The target is the Activator of Hsp90 ATPase homologue 1/2-like C-terminal domain-containing protein from Halobacillus, and the binder is a small designed protein of 82 residues.

Target sequence: MSDHPKKFTMTRTFHAPRDILYEAWTESEHLHHWWAPREDAVEVKEQDLTRKGGDYQYKESDNQGRPVWGKFNYRELEGPEKLTYVHSYLNEKGKLTRGPYHDYWPMEVVNTVTFSEEDGVTTVHFKGEPIYVTEEEREAFEQSQDQLKQGFNGAFDQLEEYIESIKRRK

Starting binder, the first parent sequence: SSSSSSSSKKKFKKIKKILAKIYIKLREKYLKLAEKNPEAADDFDFNPSDLNEYPFEDTEESVEKQILFLIKFFLIVLKLAQ

Here is the predicted structure of the unmutated complex.
Amino acid sequence: MSDHPKKFTMTRTFHAPRDILYEAWTESEHLHHWWAPREDAVEVKEQDLTRKGGDYQYKESDNQGRPVWGKFNYRELEGPEKLTYVHSYLNEKGKLTRGPYHDYWPMEVVNTVTFSEEDGVTTVHFKGEPIYVTEEEREAFEQSQDQLKQGFNGAFDQLEEYIESIKRRK
Amino acid sequence: SSSSSSSSKKKFKKIKKILAKIYIKLREKYLKLAEKNPEAADDFDFNPSDLNEYPFEDTEESVEKQILFLIKFFLIVLKLAQ
Repeated sequence: MSDHPKKFTMTRTFHAPRDILYEAWTESEHLHHWWAPREDAVEVKEQDLTRKGGDYQYKESDNQGRPVWGKFNYRELEGPEKLTYVHSYLNEKGKLTRGPYHDYWPMEVVNTVTFSEEDGVTTVHFKGEPIYVTEEEREAFEQSQDQLKQGFNGAFDQLEEYIESIKRRK
Repeated sequence: SSSSSSSSKKKFKKIKKILAKIYIKLREKYLKLAEKNPEAADDFDFNPSDLNEYPFEDTEESVEKQILFLIKFFLIVLKLAQ
């Protein structure tokens, strides 16, 4: 049995400068277009995503239309090259809860995103590492790699569409 | 100063691993108690995820803040268990 939880990694390229990709993760206005819809957003408190300790709270719907709340708690902001945040699920009162997708899904995951740009094309390196995990939560994370890839590919497809929409307005 | 930071960083990293184990146990107890009595849990102005507002650096300041957080968390778990 491993004493260290597996990490999830994904690499994807976008045809845009890296400061635009960095802002897509760190500006709530952008997050509302690709991560979670604005119309259902919980009252977003303190929204200074550009400094340590800020957070972004969101509400989305699962595939059965039931609400799912979560947040990004920003830790390390080294724009435009790198950011680190903790992703967690919340109940409707804004308190830590287990997400609805798996009985032992890790409640807190540190995500590290780095951006490297060459000739107007940005490569995004995404890494998710569960923290504060029990043995059951570690196993669930390790067994869900394909589901994670599928979910993040969908999110990154939405991001790509959003990025292209921004470029057309210029 | 950073001159002794390598030895101190190793010490604080070890302490933070211990604190993480304590957090996991408190979080598990808290969630079970809150499930049994959600109204009592909701009355506290407290969220276990607030631990994530503290820096990840392996420093004395980070360790001290996490210890204070865990003491508060422990007291809340005790009150819910009553």

Every structure and every binding outcome below is a computer prediction; none has been measured.

Begin with A20L + E57D. Ala20, on the binder's first helix, rests against the target's Tyr132. Glu57, in a loop, only grazes the target's Lys52. If these two replacements were the only difference from the parent sequence, would predicted binding remain the same?

Result: No, it would decrease, and by a large margin in the prediction. Leu20 still sits against Tyr132, while Asp57 loses its light contact with Lys52. The backbone hydrogen bonds from the binder's Asn52 and Tyr54 to the target's Arg75 also disappear. Leucine may be too bulky for the space alanine filled, but the two replacements are not separated. The parent sequence is unchanged.

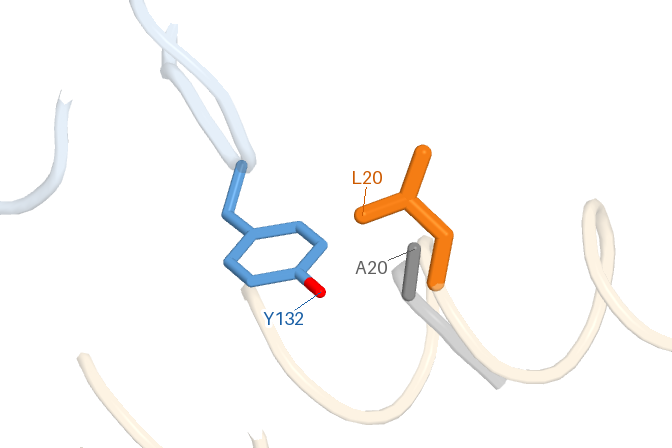
Close-up of A20L beside the target's Tyr132, with the old side chain in gray, the new one in orange and the target's residue in blue. Throughout, dashed lines are the polar contacts of just the one model drawn; the text counts only contacts that most of the models share.

Now take Y23F + R27Y, both on the first helix. Tyr23 hydrogen-bonds to the target's Glu108 and leans on Tyr132. Arg27 forms salt bridges with the target's Glu108 and Glu137, hydrogen-bonds to the backbone of Tyr132, and lies along Leu96 and Met107. Should this mutant go into the affinity-maturation round?

Result: No; it is predicted to undermine binding severely. The model gives no trustworthy placement for either new side chain, so there are no new contacts to interpret. A likely factor is charge: tyrosine cannot replace arginine's positive charge beside two acidic residues. The parent sequence stays.

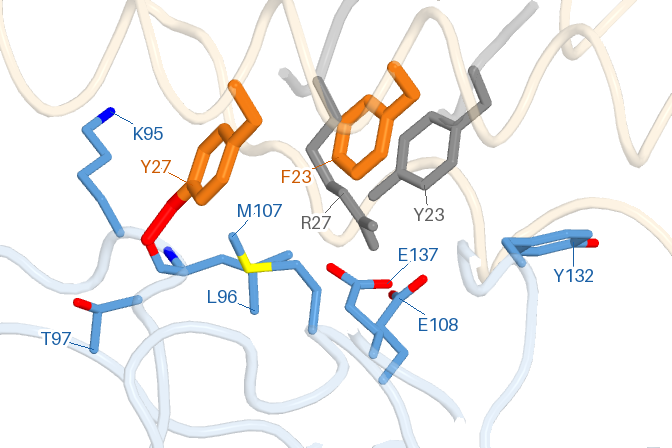
Close-up of R27Y and Y23F with the target's Lys95, Leu96, Thr97, Met107, Glu108, Tyr132 and Glu137.

Next is N52S, alone, on the third helix. Asn52 hydrogen-bonds to the target's Glu108, touches Val86, and offers a backbone hydrogen bond to Arg75. Does the shorter serine represent an improvement in predicted binding to the target?

Result: No; predicted binding is neither better nor worse. Ser52 keeps all three of those contacts, although Tyr23 no longer leans on Glu108. Serine is smaller but still polar, which may be why it substitutes so smoothly. With no gain, the parent sequence keeps Asn52.

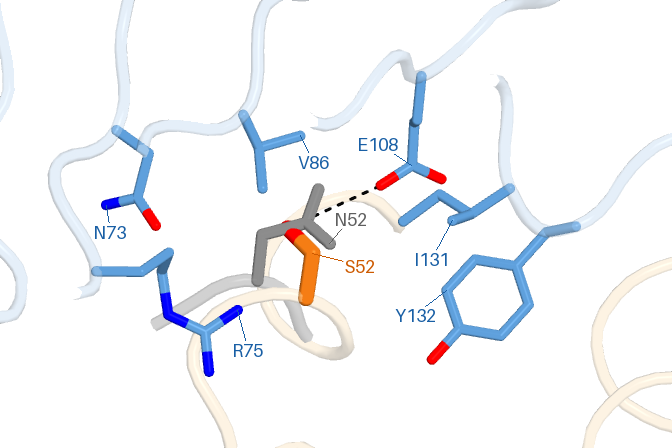
Close-up of N52S with the target's Asn73, Arg75, Val86, Glu108, Ile131 and Tyr132.

Explain what F46L + E53G does to the predicted binding of the binder. Phe46, in a loop, brushes the target's Lys95; Glu53, on the third helix, brushes Asn73.

Result: It impairs binding, according to the prediction. Leu46 still brushes Lys95, and Gly53 now lies lightly against Arg75. Farther away, Arg27 loses its salt bridge with Glu108 and its contact with Leu96. Glycine tends to loosen helices, which may contribute, but the pair cannot be untangled. Neither replacement is kept.

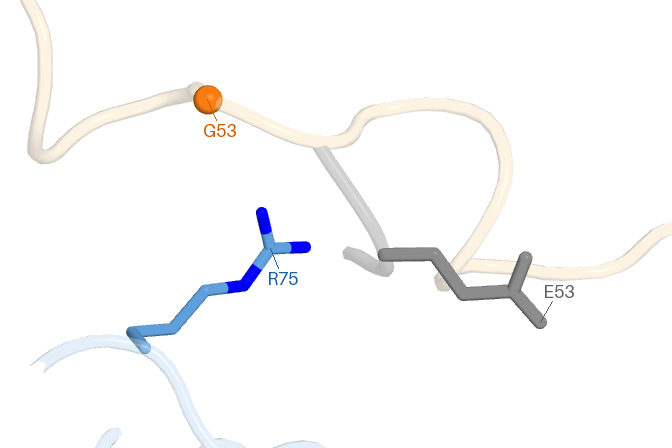
Close-up of E53G with the target's Arg75, the old binder laid onto the new pose.

Consider I24M + A41R + F46Y. Ile24, on the first helix, rests on the target's Tyr132. Ala41, on the second helix, and Phe46 both lie lightly against Lys95. Is this mutant a weaker or stronger predicted partner for the target?

Result: Weaker, it appears, and by a wide margin. The whole predicted pose shifts. Met24 reaches Tyr132 and Val133, Arg41 comes near Asn91 and Lys95, and Tyr46 settles on Leu96. These extra contacts do not rescue the mutant. Placing a positive arginine near the target's positive Lys95 may hurt, though three replacements changed together. The parent sequence stands.

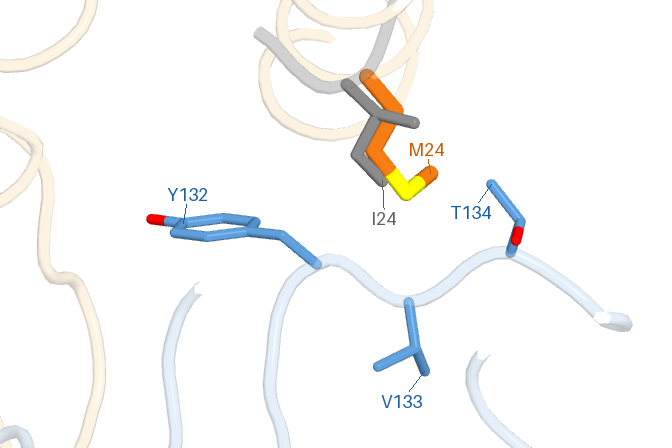
Close-up of I24M with the target's Tyr132, Val133 and Thr134.

Now N47Y + L51I. The side chain of Asn47, in a loop, hydrogen-bonds to the target's backbone at Gly94 and Leu96 and lies against Lys95. Leu51, on the third helix, rests on Tyr132. If these were the only differences from the parent sequence, would predicted binding remain the same?

Result: No, it would decrease. Tyr47 hydrogen-bonds instead to the backbone of Lys93 and touches Gly94 and Lys95, while Ile51 has no lasting contact with the target. Losing the apolar contact with Tyr132 may matter, but the swap at 47 could matter too. Both replacements are dropped.

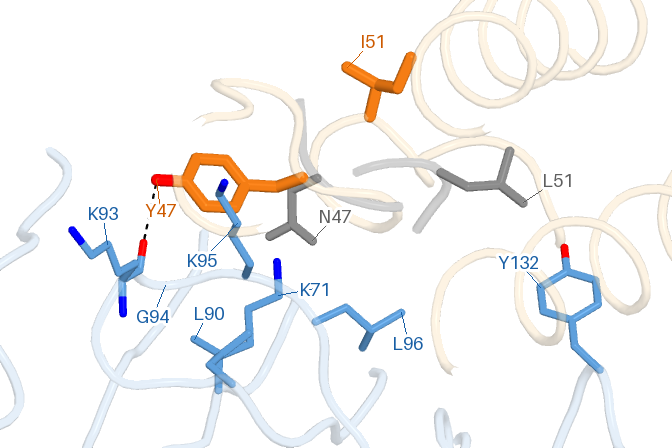
Close-up of N47Y and L51I with the target's Lys71, Leu90, Lys93, Gly94, Lys95, Leu96 and Tyr132.

Should L31Y go into the affinity-maturation round? Leu31 is on the first helix, where it lies against the target's Met107. Tyrosine is larger and brings a hydroxyl group.

Result: No; it is predicted to undermine binding. Tyr31 keeps the Met107 contact and even adds a hydrogen bond to the backbone of Leu96. Yet Arg27 loses its own contact with Leu96, and Tyr23 pulls away from Glu108. The larger, more polar side chain may crowd its neighbors here. Leu31 remains in the parent sequence.

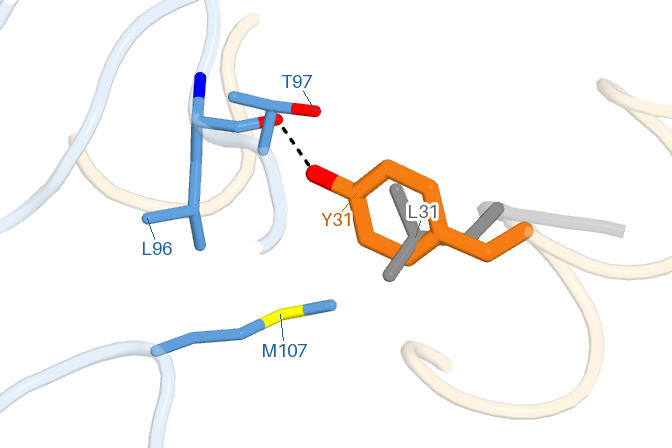
Close-up of L31Y with the target's Leu96, Thr97 and Met107.

Next comes K13R + E53Q. Lys13, on the first helix, has no lasting contact with the target, and Glu53 only brushes Asn73. Does this mutant represent an improvement in predicted binding?

Result: Yes, a predicted improvement. Arg13 still makes no lasting contact, and Gln53 lies lightly near the target's Asp55 and Asn73. Removing a negative charge near Asp55 may help, but such light contacts explain little, and the two replacements were not tried apart. Both are carried forward: the parent sequence now has Arg13 and Gln53.

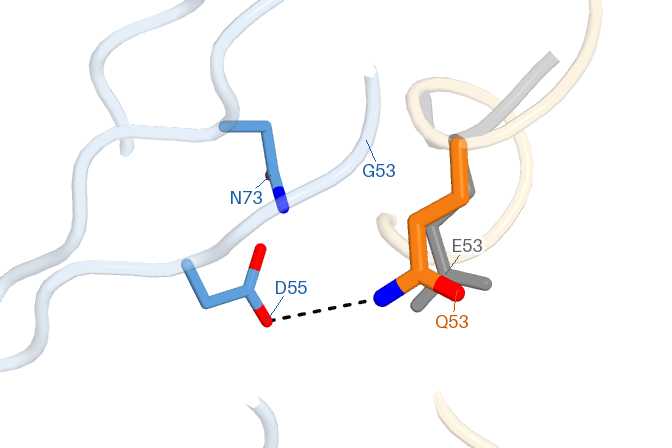
Close-up of E53Q with the target's Gly53, Asp55 and Asn73.

Explain what R27Y + A41Q + F56V does to the predicted binding of this new parent. Arg27 still has its salt bridges with the target's Glu108 and Glu137. Ala41 gives a backbone hydrogen bond to Lys95, and Phe56, in a loop, lies on Arg75.

Result: It impairs binding badly, the prediction says. None of the three new side chains can be placed with confidence. Loss of the positive charge at 27 is again a plausible cause, but this mutant does not isolate it. The parent sequence is retained.

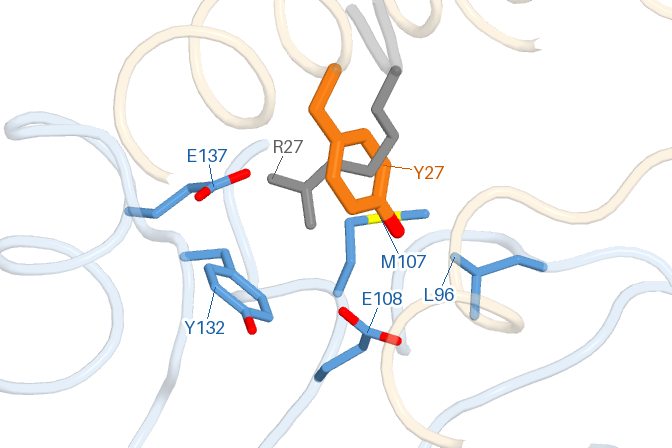
Close-up of R27Y with the target's Leu96, Met107, Glu108, Tyr132 and Glu137.

Try I24N + F56A. Ile24 presses an apolar side chain on the target's Tyr132, and Phe56 covers Arg75. Is the mutant a weaker or stronger predicted partner for the target?

Result: Weaker, it appears, and far so. Asn24 still touches Tyr132, reaches Thr134, and hydrogen-bonds to the backbone of Val133. Ala56 keeps only a faint contact with Arg75. The likely cost is lost apolar and aromatic surface, which the new hydrogen bond does not repay, though the shares of 24 and 56 are unknown. Neither replacement is kept.

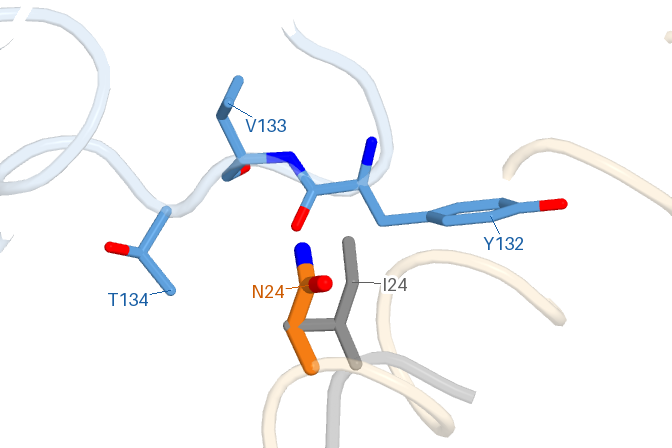
Close-up of I24N with the target's Tyr132, Val133 and Thr134.

Now Y23F + F44L + F46Y. Tyr23 hydrogen-bonds to the target's Glu108. Phe44, in a loop, gives a backbone hydrogen bond to Lys95, which Phe46 brushes. If only these three residues differed from the parent sequence, would predicted binding remain the same?

Result: No, it would decrease greatly. Phe23 still rests on Tyr132 but, without a hydroxyl, cannot hydrogen-bond to Glu108. Leu44 keeps its backbone bond, and Tyr46 still brushes Lys95. Arg27 also loses its salt bridge with Glu137. The missing hydroxyl is a reasonable suspect, not an isolated cause. The parent sequence holds.

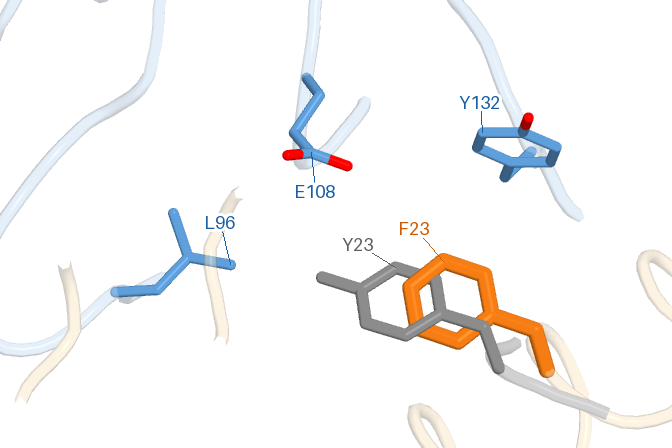
Close-up of Y23F with the target's Leu96, Glu108 and Tyr132.

Should F46H go into the affinity-maturation round? Here Phe46, with its slight contact to the target's Lys95, is the only residue changed.

Result: No; it is predicted to undermine binding. His46 touches Lys95 as slightly as before. The differences lie elsewhere: Ala41 loses its backbone bond to Lys95, Pro48 leaves Leu96, and Leu51 leaves Tyr132, while Asp50 gains a salt bridge with Lys71. Histidine's greater polarity may disturb the loop, but the direct contacts do not show why. Phe46 stays.

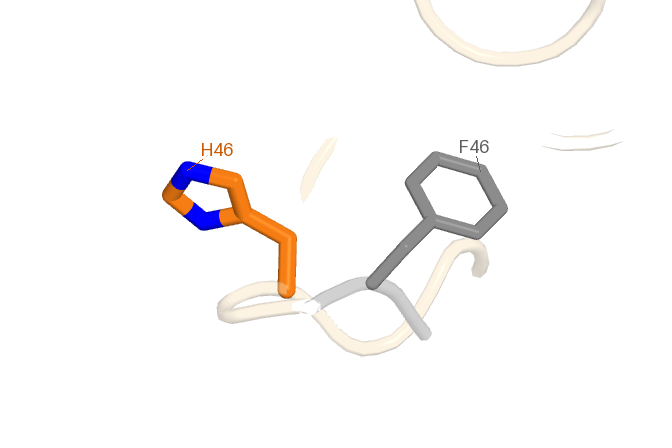
Close-up of F46H, with no target residue close enough to be drawn.

Take E28D + N52S + P55L. Glu28, on the first helix, touches the target's Thr134. Asn52 hydrogen-bonds to Glu108 and touches Asn73 and Val86. Pro55, on the third helix, has no lasting target contact. Does this mutant represent an improvement in predicted binding?

Result: Yes, a predicted improvement. Leu55 now rests on Ile131, and Gln53 gains a backbone hydrogen bond to Arg75. Ser52 makes only light contacts, and Asp28 sits near the like-charged Glu137. The new apolar contact at 55 is the likeliest help, though the three were not separated. All three join the parent sequence.

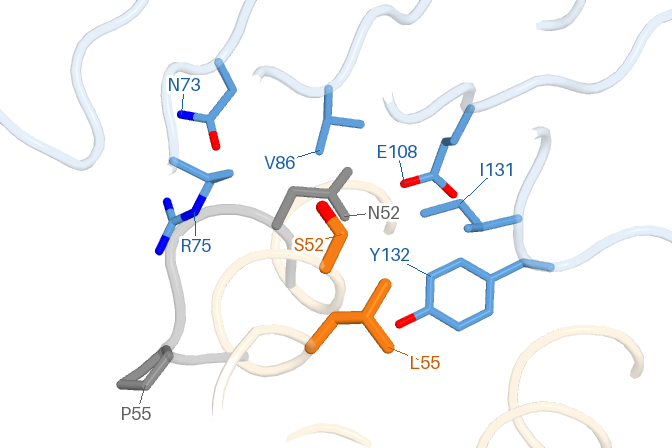
Close-up of N52S and P55L with the target's Asn73, Arg75, Val86, Glu108, Ile131 and Tyr132.

Explain what R27Y, now on its own, does to predicted binding. In this parent, Arg27 pairs with the target's Glu137, hydrogen-bonds to the backbone of Tyr132, and lies on Leu96 and Met107, despite the nearby positive Arg98.

Result: It impairs binding severely, by prediction. Tyr27 has no reliable predicted position. With nothing else changed, the loss belongs to this replacement, and the missing positive charge is a probable reason. Arg27 stays.

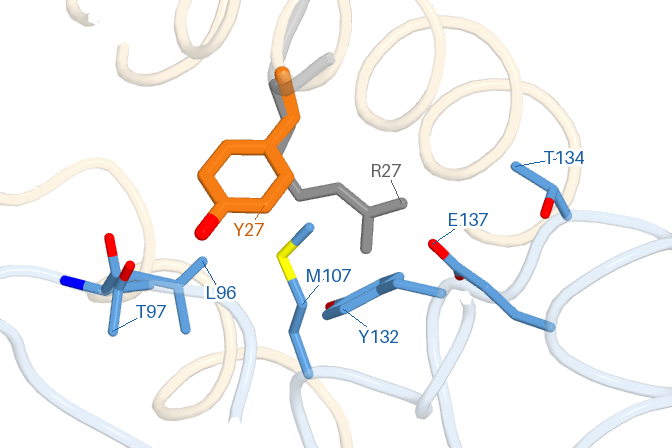
Close-up of R27Y with the target's Leu96, Thr97, Met107, Tyr132, Thr134 and Glu137, the variant laid onto the earlier design's pose.

Is the L51F mutant a weaker or stronger predicted partner for the target? Leu51 rests on the target's Tyr132, and phenylalanine would put an aromatic ring there.

Result: Stronger, it appears. Phe51 rests on the same Tyr132, and no other contact change stands out. A ring offers tyrosine a broader apolar surface, which may account for the gain. Phe51 enters the parent sequence.

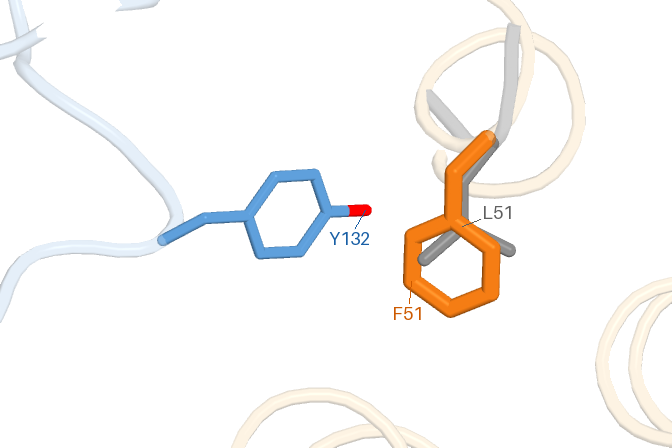
Close-up of L51F with the target's Tyr132.

Finally, L55F. Leu55 rests on the target's Ile131. If this larger side chain were the only difference from the parent sequence, would predicted binding remain the same?

Result: Yes, it would remain about the same. Phe55 touches Val110, Ile131 and Tyr132, and Phe56 also reaches Thr84. The added contacts bring no clear predicted gain; leucine may already supply enough apolar surface. Leu55 is kept.

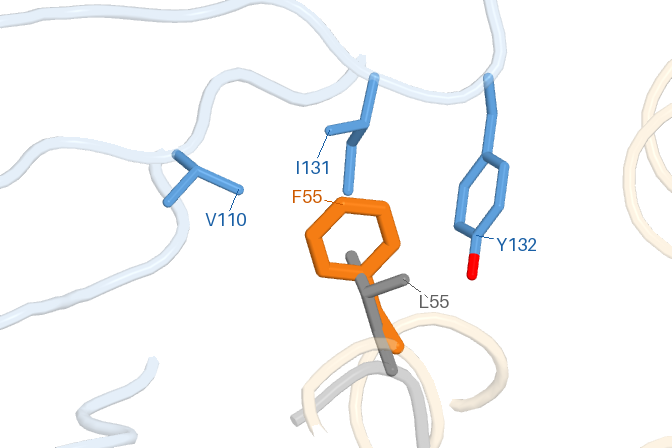
Close-up of L55F with the target's Val110, Ile131 and Tyr132.

The best design overall is therefore the parent sequence carrying K13R, E28D, L51F, N52S, E53Q and P55L, predicted to bind far better than the starting binder.

Final binder: SSSSSSSSKKKFRKIKKILAKIYIKLRDKYLKLAEKNPEAADDFDFNPSDFSQYLFEDTEESVEKQILFLIKFFLIVLKLAQ

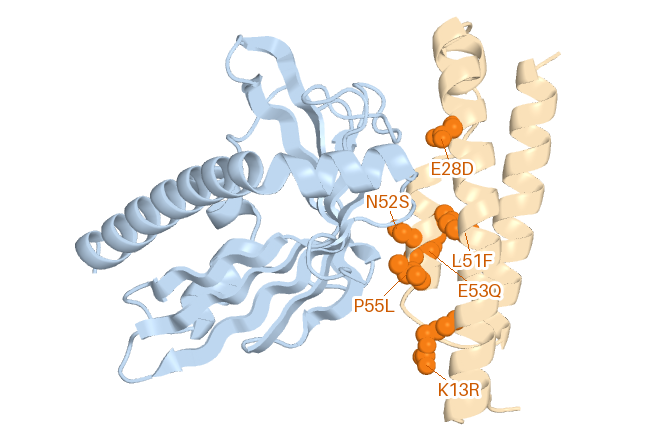
The whole final complex, with the target in pale blue, the binder in pale orange, and the side chains that differ from the start shown as orange spheres.

What does this target want from a binder? The predictions favor a positive arginine at 27, facing Glu137 and the backbone of Tyr132; tyrosine there fails alone and in company. Around Tyr132 they favor apolar side chains: phenylalanine at 51 improves on leucine, and isoleucine at 24 is best left alone, though its replacements were only tried in combinations. Leucine suits 31, beside Met107, and 55, beside Ile131, where phenylalanine does equally well. Position 52 tolerates a small polar serine.

Keep Tyr23 for its hydrogen bond to Glu108, Asn47 for its grip on the target's loop backbone, and Phe56 for its cover over Arg75, with some doubt, since each was changed only alongside others. Keep Phe46 too: histidine alone weakens predicted binding, even though the contacts do not say why. Above all, avoid giving up the charge at 27, and do not assume that a new hydrogen bond or a larger side chain will pay for what it displaces.